# A nanobody against a SocA-like Panacea domain: review of the interface

One phenylalanine stood out in the target site, because the starting nanobody met both its ring and its backbone. It belonged to a helix of an antitoxin SocA-like Panacea domain-containing protein from Bacteroidales. All structures and binding outcomes here were computed, and none was measured.

Target sequence: MALIQPMTQDDILKLKAVALYVINKCKSIDFIHLFKIIYFADRKHYATYGRRIVKDTFCAMQNGPVPSNLYNAVKIARGKEELSGKLMSLKTISDAIVISDPSADYVISAKELADREELSLSDIKMLDESINENIRLTFDEVSEKSHDKAWNVANTKHQNSEMDPHLIAESGGASEEMMDFIKEIEVCFAN

Starting nanobody: EVQLVESGGGLVQAGGSLRLSCAASGFTSRFYIMTWYRQAPGKEREWVAAIDFEDEEFYADSVKGRFTISRDNSKNTVYLQMNSLKPEDTAVYYCNVLQLIRVGLPTDYWGQGTQVTVSS

Co-folded model of the target and the binder:
């Protein structure tokens, strides 16, 4: 089970909008490609602009980075996780998606359209680029591509370790100047 | 190509147990779903249990609490532990692999089946 980190209600609504945007754009998609498309978009956006698209916690799982709260919402929709306690905040996501058959290729369909008011132009740009780059990759290709430095460092600690956001930005191509900017911003907001 | 060999079927009295094995070879992707199906004479084939590439387990309502699916990756083998067997469980049990290569283009493979007979 992926680690659960607290998310604000706004963060959850953003995560929902991002997931639905990708599902809507692809009409349907399996959760492996969904998670990696979001990861690559978020990684590149962070590296380019110093800002995450989603505030979800990415964990290093066997097949690559996994957005832990989104994965829990998918498991709730699959009937593999109970909607209770800390997971209640994920109801709005799990109710918005359908996964109909374990013998299927784990295709996710959307019951709702993405709330475009949650998505900036730069979010959409990076999501569209990630879809275009990754949707036609095989499952093995997209998984292997996601085994970047951030994933490898986390994976050597223990199973399902939280990935370091700084290493995510670095893996996305952040310059030294961008890395300094990201760290400076974090110090400012930590106070 | 993927090849599947089922084993472990046989005759058992009601209330007994059997363990089925499905040995698989020839995978070109680690993204595959192993599913047990069964088919009784004169009936349609029905889904029984599945295990996916994240080791999530799925069961048909008729077998929940009695059957357990598991995987041994070192042997590329999936098991179906069948406990508290009933005459209604009598069927040919088939192993299926759904190999996921590209979005929307899965390829499935079937074993030859193994007979399970539960006598009252």
């Amino acid at each position: 089970m992926a680690l659960i980190q607290p998310m604000t209600q706004d963060d959850i609504l953003k995560l929902k909008a991002v997931a639905l945007y990708v599902i809507n754009k692809c009409k349907s998609i399996d959760f492996i490609h969904l998670f990696k498309i979001i990861y690559f978009a978020d990684r590149k956006h962070y590296a380019t602009y110093g800002r995450r698209i989603v505030k979800d916690t990415f964990c290093a799982m066997q097949n690559g980075p996994v957005p832990s709260n989104l994965y829990n919402a998918v498991k709730i929709a699959r009937g593999k996780e109970e909607l209770s306690g800390k997971l209640m905040s994920l109801k709005t996501i799990s109710d918005a998606i359908v996964i109909s058959d374990p013998s299927a290729d784990y295709v996710i369909s959307a019951k709702e359209l993405a709330d475009r008011e949650e998505l900036s132009l730069s979010d959409i740009k990076m999501l569209d680029e990630s879809i275009n780059e990754n949707i036609r990759l095989t499952f093995d290709e997209v998984s292997e591509k996601s085994h970047d430095k951030a994933w490898n460092v986390a994976n050597t600690k223990h199973q399902n370790s939280e990935m370091d956001p700084h290493l995510i930005a670095e893996s996305g191509g952040a310059s030294e100047e961008m890395m300094d900017f990201i760290k400076e911003i974090e110090v400012c907001f930590a106070n | 190509e993927v090849q599947l060999v089922e084993s472990g079927g046989g005759l058992v009295q009601a209330g007994g147990s059997l363990r089925l094995s499905c040995a698989a070879s020839g995978f070109t992707s680690r993204f595959y779903i192993m599913t047990w199906y069964r088919q009784a004479p004169g009936k349609e084939r029905e889904w029984v249990a599945a295990i996916d590439f994240e080791d999530e387990e799925f069961y048909a309502d008729s077998v929940k609490g009695r059957f357990t699916i598991s995987r041994d990756n070192s042997k590329n083998t999936v098991y179906l532990q069948m406990n508290s067997l009933k005459p209604e469980d009598t069927a040919v049990y088939y192993c299926n692999v759904l190999q996921l290569i590209r979005v929307g283009l899965p390829t499935d493979y079937w074993g030859q089946g193994t007979q399970v007979t539960v006598s009252s």

Residues are numbered sequentially along each chain, without an antibody numbering scheme. That phenylalanine was target Phe139. Each trial made substitutions in the binder and was compared with the baseline, the best design up to that point.

## CDR2 acids and nonpolar contacts in CDR1 and CDR3

Trial 1 was Asp52Arg/Glu54Arg in CDR2. Asp52 had formed a salt bridge with target Arg78 and both packed against and hydrogen-bonded to target Tyr106, while Glu54 had hydrogen-bonded to target Asn63. With this pair, predicted binding weakened sharply. The variant could not be placed reliably on the target. Repulsion from Arg78 was a plausible cause, though the two charge reversals could not be separated.

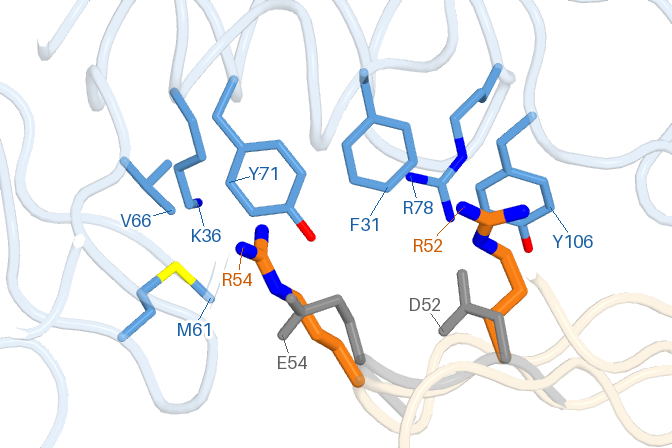
Asp52Arg/Glu54Arg laid onto the earlier pose near target Tyr71, Arg78 and Tyr106, with old side chains gray, new ones orange and target residues blue. These views use one predicted model apiece and draw its polar contacts as dashes; only those that persist from model to model count as bonds in the text.

Trial 2, Asp52Ser, replaced only the partner of target Arg78 and Tyr106. The modelled interaction lost much of its strength against the baseline. Again no dependable pose emerged. Serine can hydrogen-bond but is shorter and uncharged, which suggested that the carboxylate itself mattered.

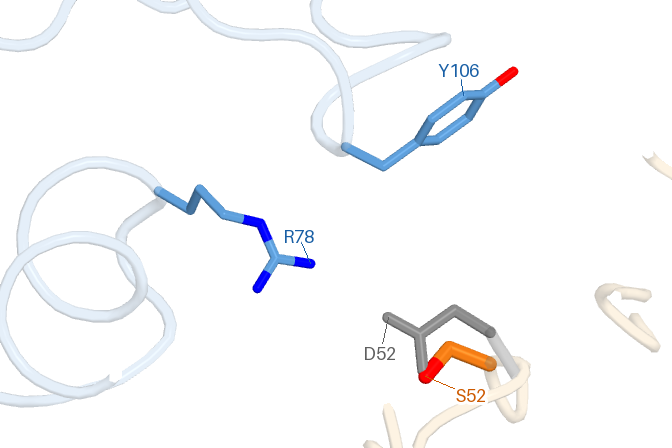
Asp52Ser beside target Arg78 and Tyr106.

Trial 3 was Phe31Val/Leu98Gly. Binder Phe31, in CDR1, had nestled among target Ile32, Asn63, Phe139, Asp140 and Ser143, and Leu98, in CDR3, had touched target Ala104. When both were applied, contact with the target was expected to weaken greatly. The binder's position became uncertain. Both substitutions removed nonpolar bulk, and either could have been responsible.

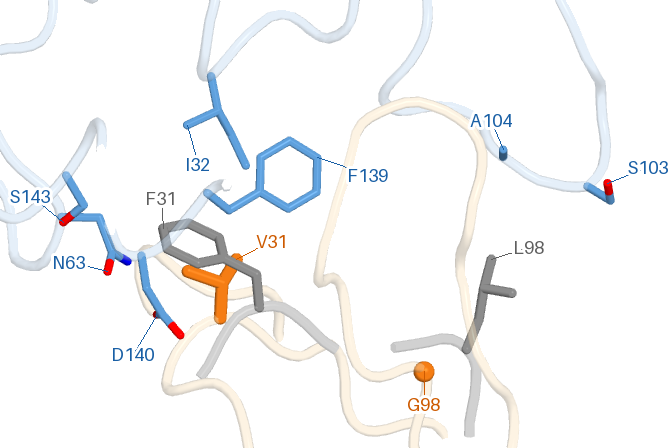
Phe31Val/Leu98Gly with target Ile32, Asn63, Ala104 and Phe139.

## Around target Asn63 and Phe139

Trial 4 was Arg30His in CDR1. Arg30 had hydrogen-bonded to target Asn63 and Ser143, and through its backbone to target Asp140. With histidine, predicted binding improved, and the variant became the baseline. His30 kept the Asn63 and backbone bonds and exchanged Ser143 for a side-chain bond to Asp140, which its compact polar ring may have suited. Binder Leu100 gained packing on target Tyr106 while Asp52 lost its hold on that ring, hinting that Asp52 mattered chiefly for its salt bridge.

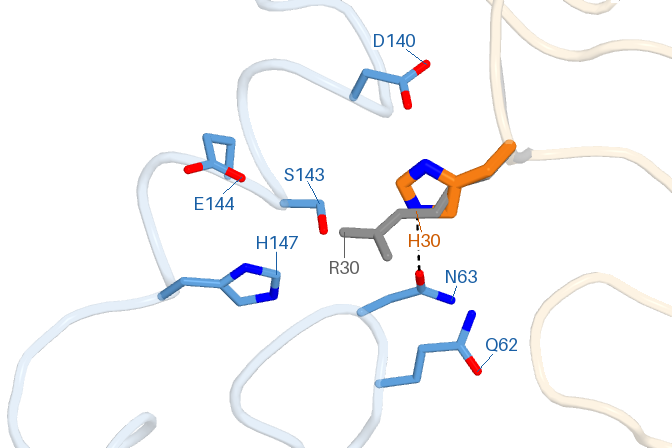
Arg30His among target Asn63, Asp140 and Ser143.

Trial 5, Leu100Ala, shortened the CDR3 residue lying against target Tyr106 and Phe139. The computed interaction fell far below the baseline in strength. Alanine still touched both rings, and binder Phe53 now reached Phe139, so no lost partner explained the drop. A methyl group probably filled the space too poorly.

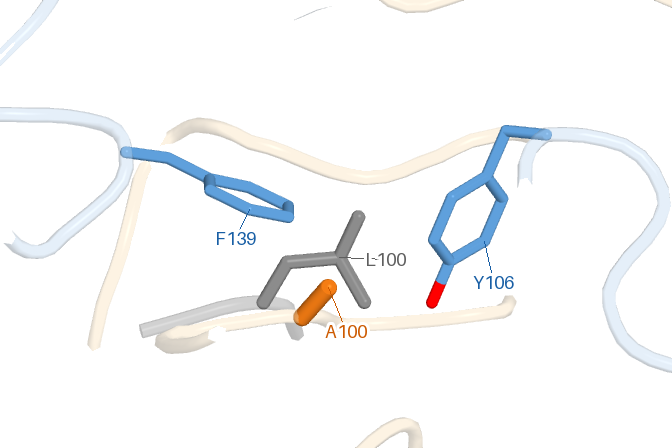
Leu100Ala with target Tyr106 and Phe139.

Trial 6 was His30Arg/Glu54Met. His30 had bonded to target Asn63 and Asp140, while Glu54 had bonded to Asn63 and leaned on target Phe31. With both applied, contact was expected to strengthen, and both were carried forward. Arg30 regained its original bonds and added salt bridges to target Asp140 and Glu144. Met54 packed against target Phe31, Met61 and Tyr71. This design differed from the start only by Glu54Met, so methionine accounted for the gain over the start, probably by suiting those nonpolar neighbors better than an acid.

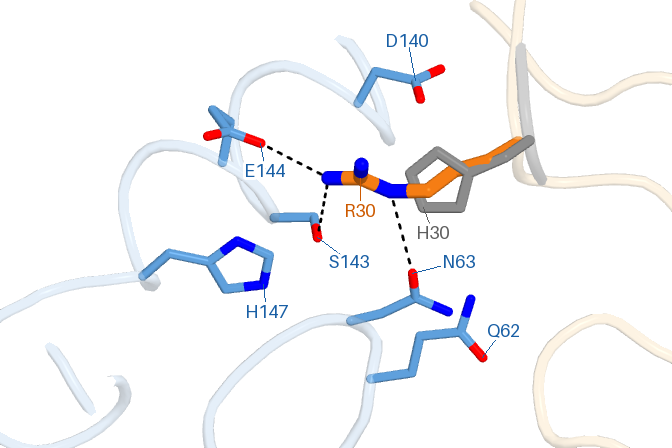
His30Arg near target Asn63, Asp140, Ser143 and Glu144.

## CDR2 beside target Lys80 and Tyr71

Trial 7, Phe58Leu, changed a residue resting on target Lys80. With leucine, predicted binding held about steady, and the baseline stayed. Leu58 made the same contact, although binder Glu57 lost its backbone hydrogen bond to Lys80. Packing along a lysine apparently needed no aromatic ring.

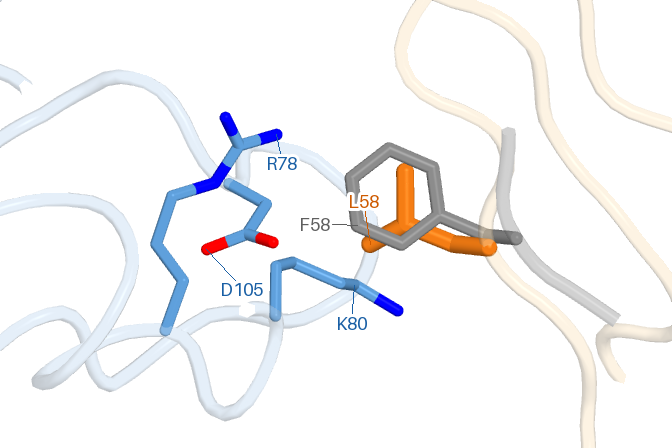
Phe58Leu near target Arg78, Lys80 and Asp105.

Trial 8, Met54Leu, altered the residue spanning target Phe31, Met61 and Tyr71. The variant's modelled interaction lost strength against the baseline. Leu54 touched only Phe31. Binder Phe53 lost contact with that ring, and Glu56 lost its hydrogen bond to Tyr71, despite some new contacts elsewhere. The shorter, branched chain probably lacked methionine's reach.

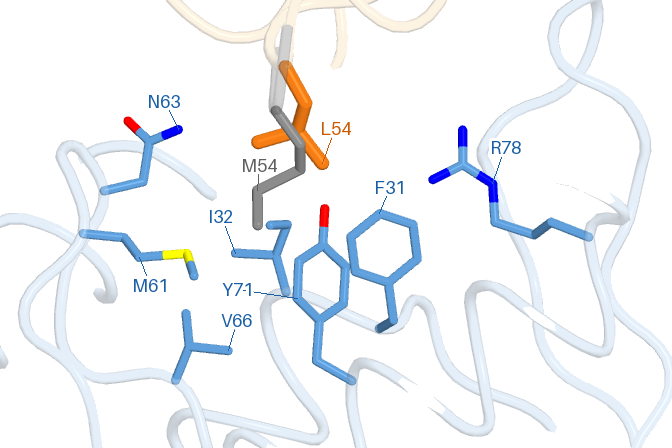
Met54Leu among target Phe31, Met61 and Tyr71.

## The loop margins and the aromatic face

Trial 9 was Tyr32Lys/Leu105Ser, in CDR1 and CDR3, where neither residue had touched the target consistently. When both were applied, binding was expected to strengthen, and this became the baseline. Neither new residue made a lasting contact, so the interface did not explain the gain, and neither could be credited alone.

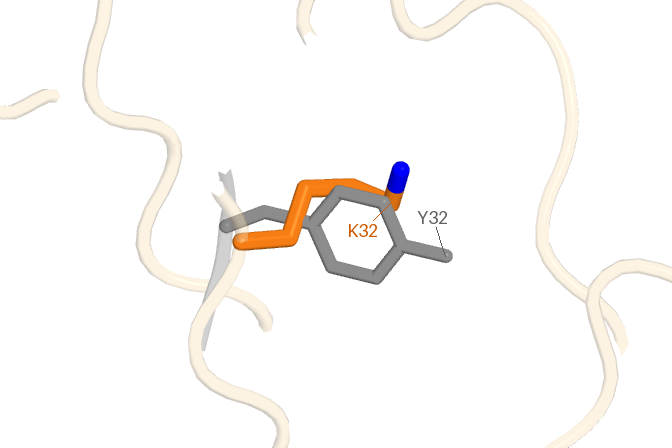
Tyr32Lys, with no target residue close enough to be drawn.

Trial 10 was Phe53Tyr/Leu98Glu. Phe53 had packed against target Phe31, Ile32 and Tyr106, while Leu98 only grazed Tyr106. With this pair, predicted binding weakened severely. Tyr53 lost target Phe31, Glu98 found no regular partner, and binder Val103 left target His33, although binder Arg102 gained contacts with target Arg136 and Thr138. Either the hydroxyl or the charge could have been costly beside these nonpolar surfaces.

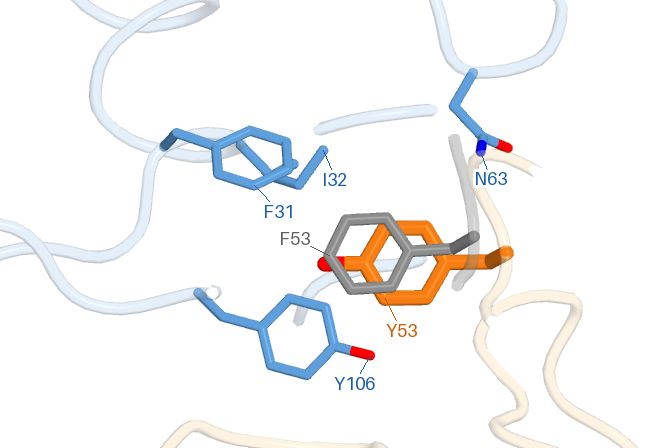
Phe53Tyr with target Phe31, Ile32, Asn63 and Tyr106.

Trial 11, Phe31Leu, changed only the binder ring among target Ile32, Asn63, Phe139, Asp140 and Ser143. The computed interaction was far weaker than the baseline's. Leu31 no longer reached Asp140 or Ser143, and binder Val103 moved from target His33 to Asp30. Consistent with the valine variant, this pocket seemed to need a broad, flat ring.

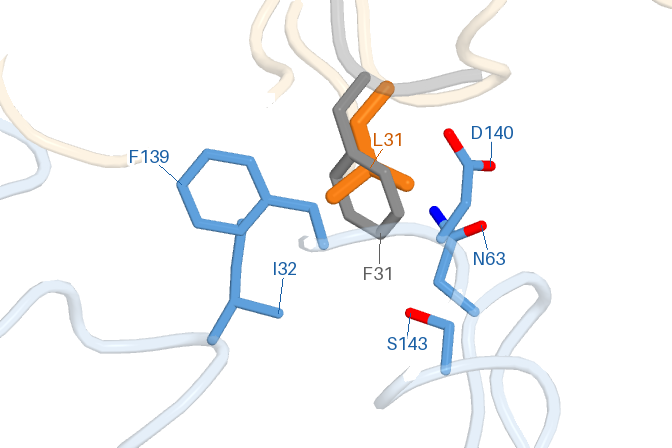
Phe31Leu among target Ile32, Asn63, Phe139, Asp140 and Ser143.

Trial 12 was Leu98Val/Leu100Met. Leu98 had brushed target Tyr106, and Leu100 had bridged Tyr106 and Phe139. With both applied, contact was expected to weaken greatly. Val98 had no steady partner, Met100 kept only Phe139, and binder Val103 shifted from target His33 to Phe139. Losing the CDR3 contacts with Tyr106 may have hurt, but neither substitution was isolated.

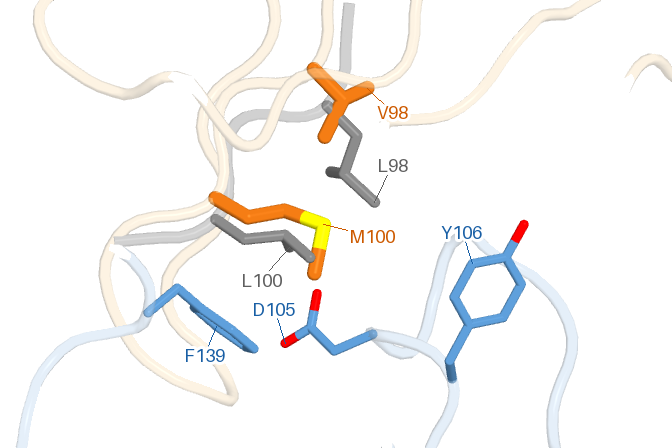
Leu98Val/Leu100Met beside target Asp105, Tyr106 and Phe139.

Trial 13, Leu100Trp, enlarged the residue against target Tyr106 and Phe139. With tryptophan, predicted binding weakened, though less than it had with alanine. Trp100 touched both rings, but binder Phe53 lost target Phe31. The bulky indole may have nudged neighboring contacts out of place.

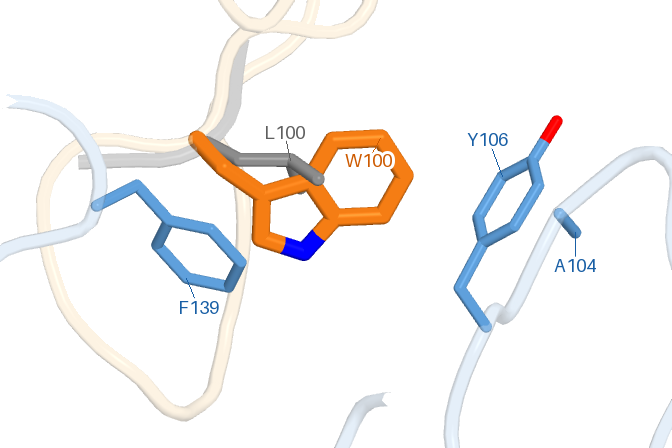
Leu100Trp near target Ala104, Tyr106 and Phe139.

Trial 14 was Ser29Pro/Arg102Lys. Ser29, in CDR1, had hydrogen-bonded to target Asp140, while Arg102, in CDR3, had only skimmed target Thr138 and Phe139. The modelled interaction lost a great deal of strength against the baseline. Neither new residue held a contact. Binder Arg30 lost its backbone bond to Asp140, and Ile101 lost its packing on Thr138. Proline, which cannot donate a hydrogen bond and constrains the backbone, plausibly disturbed CDR1, though lysine may have contributed.

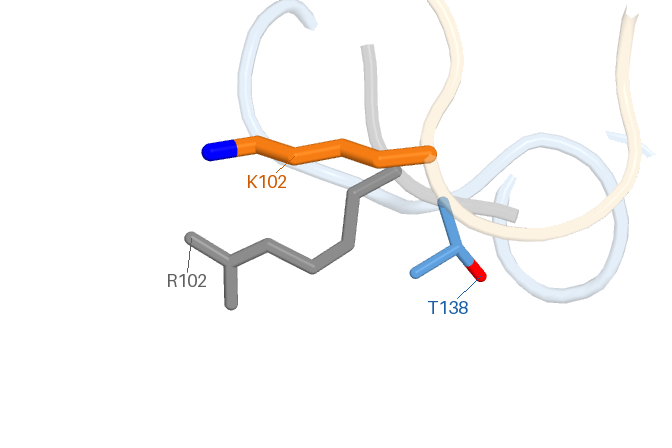
Arg102Lys beside target Thr138.

Trial 15 was Met54Phe/Leu100Tyr. Met54 had covered target Phe31, Met61 and Tyr71, and Leu100 had covered target Tyr106 and Phe139. When both rings were introduced, binding was expected to weaken. Phe54 kept those partners and added target Ile32. Tyr100 kept Phe139 and hydrogen-bonded to the backbone of target Ala104, but lost Tyr106. Binder Phe53 again lost target Phe31, so crowding by either ring was a possible cause.

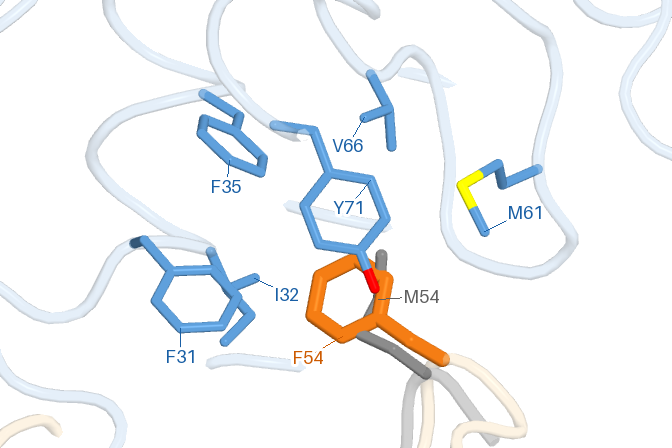
Met54Phe among target Phe31, Ile32, Met61 and Tyr71.

## The whole interface

The best design came from trial 9 and differed from the start by Tyr32Lys/Glu54Met/Leu105Ser. Its predicted binding was far better than the start's, and its interface was modelled with confidence.

Final nanobody: EVQLVESGGGLVQAGGSLRLSCAASGFTSRFKIMTWYRQAPGKEREWVAAIDFMDEEFYADSVKGRFTISRDNSKNTVYLQMNSLKPEDTAVYYCNVLQLIRVGSPTDYWGQGTQVTVSS

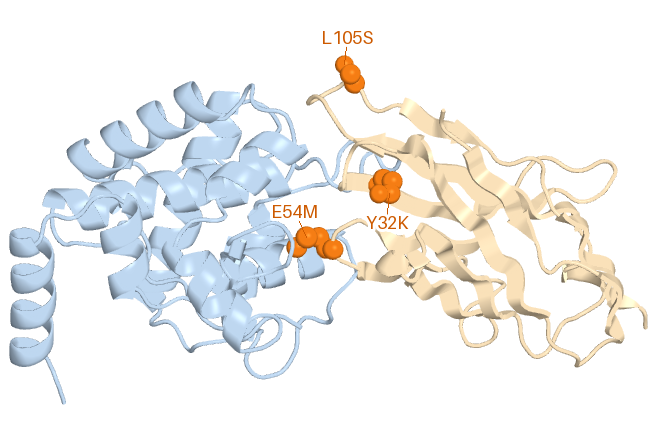
The final complex, with the target pale blue, the binder pale orange and side chains that differ from the start as orange spheres.

The predictions favored a closely fitted nonpolar core: binder Phe31 against target Ile32 and Phe139, Leu100 bridging target Tyr106 and Phe139, and a long, flexible Met54 across target Phe31, Met61 and Tyr71. Binder Phe53 packed alongside, though it was never changed alone.

They also favored an acid at binder position 52, facing target Arg78. Binder Ser29 and the backbone of Arg30 bonded to target Asp140, and Ile101 paired backbone to backbone with target Phe139. Position 30 accepted histidine or arginine, position 58 accepted leucine, and polar residues at 32 and 105 helped as a pair.

The predictions argued against removing the charge at binder position 52, shrinking 31, shortening or branching 54, and making 100 much smaller or larger. On the weaker evidence of paired substitutions, they also discouraged proline at 29, tyrosine at 53 and replacing Leu98.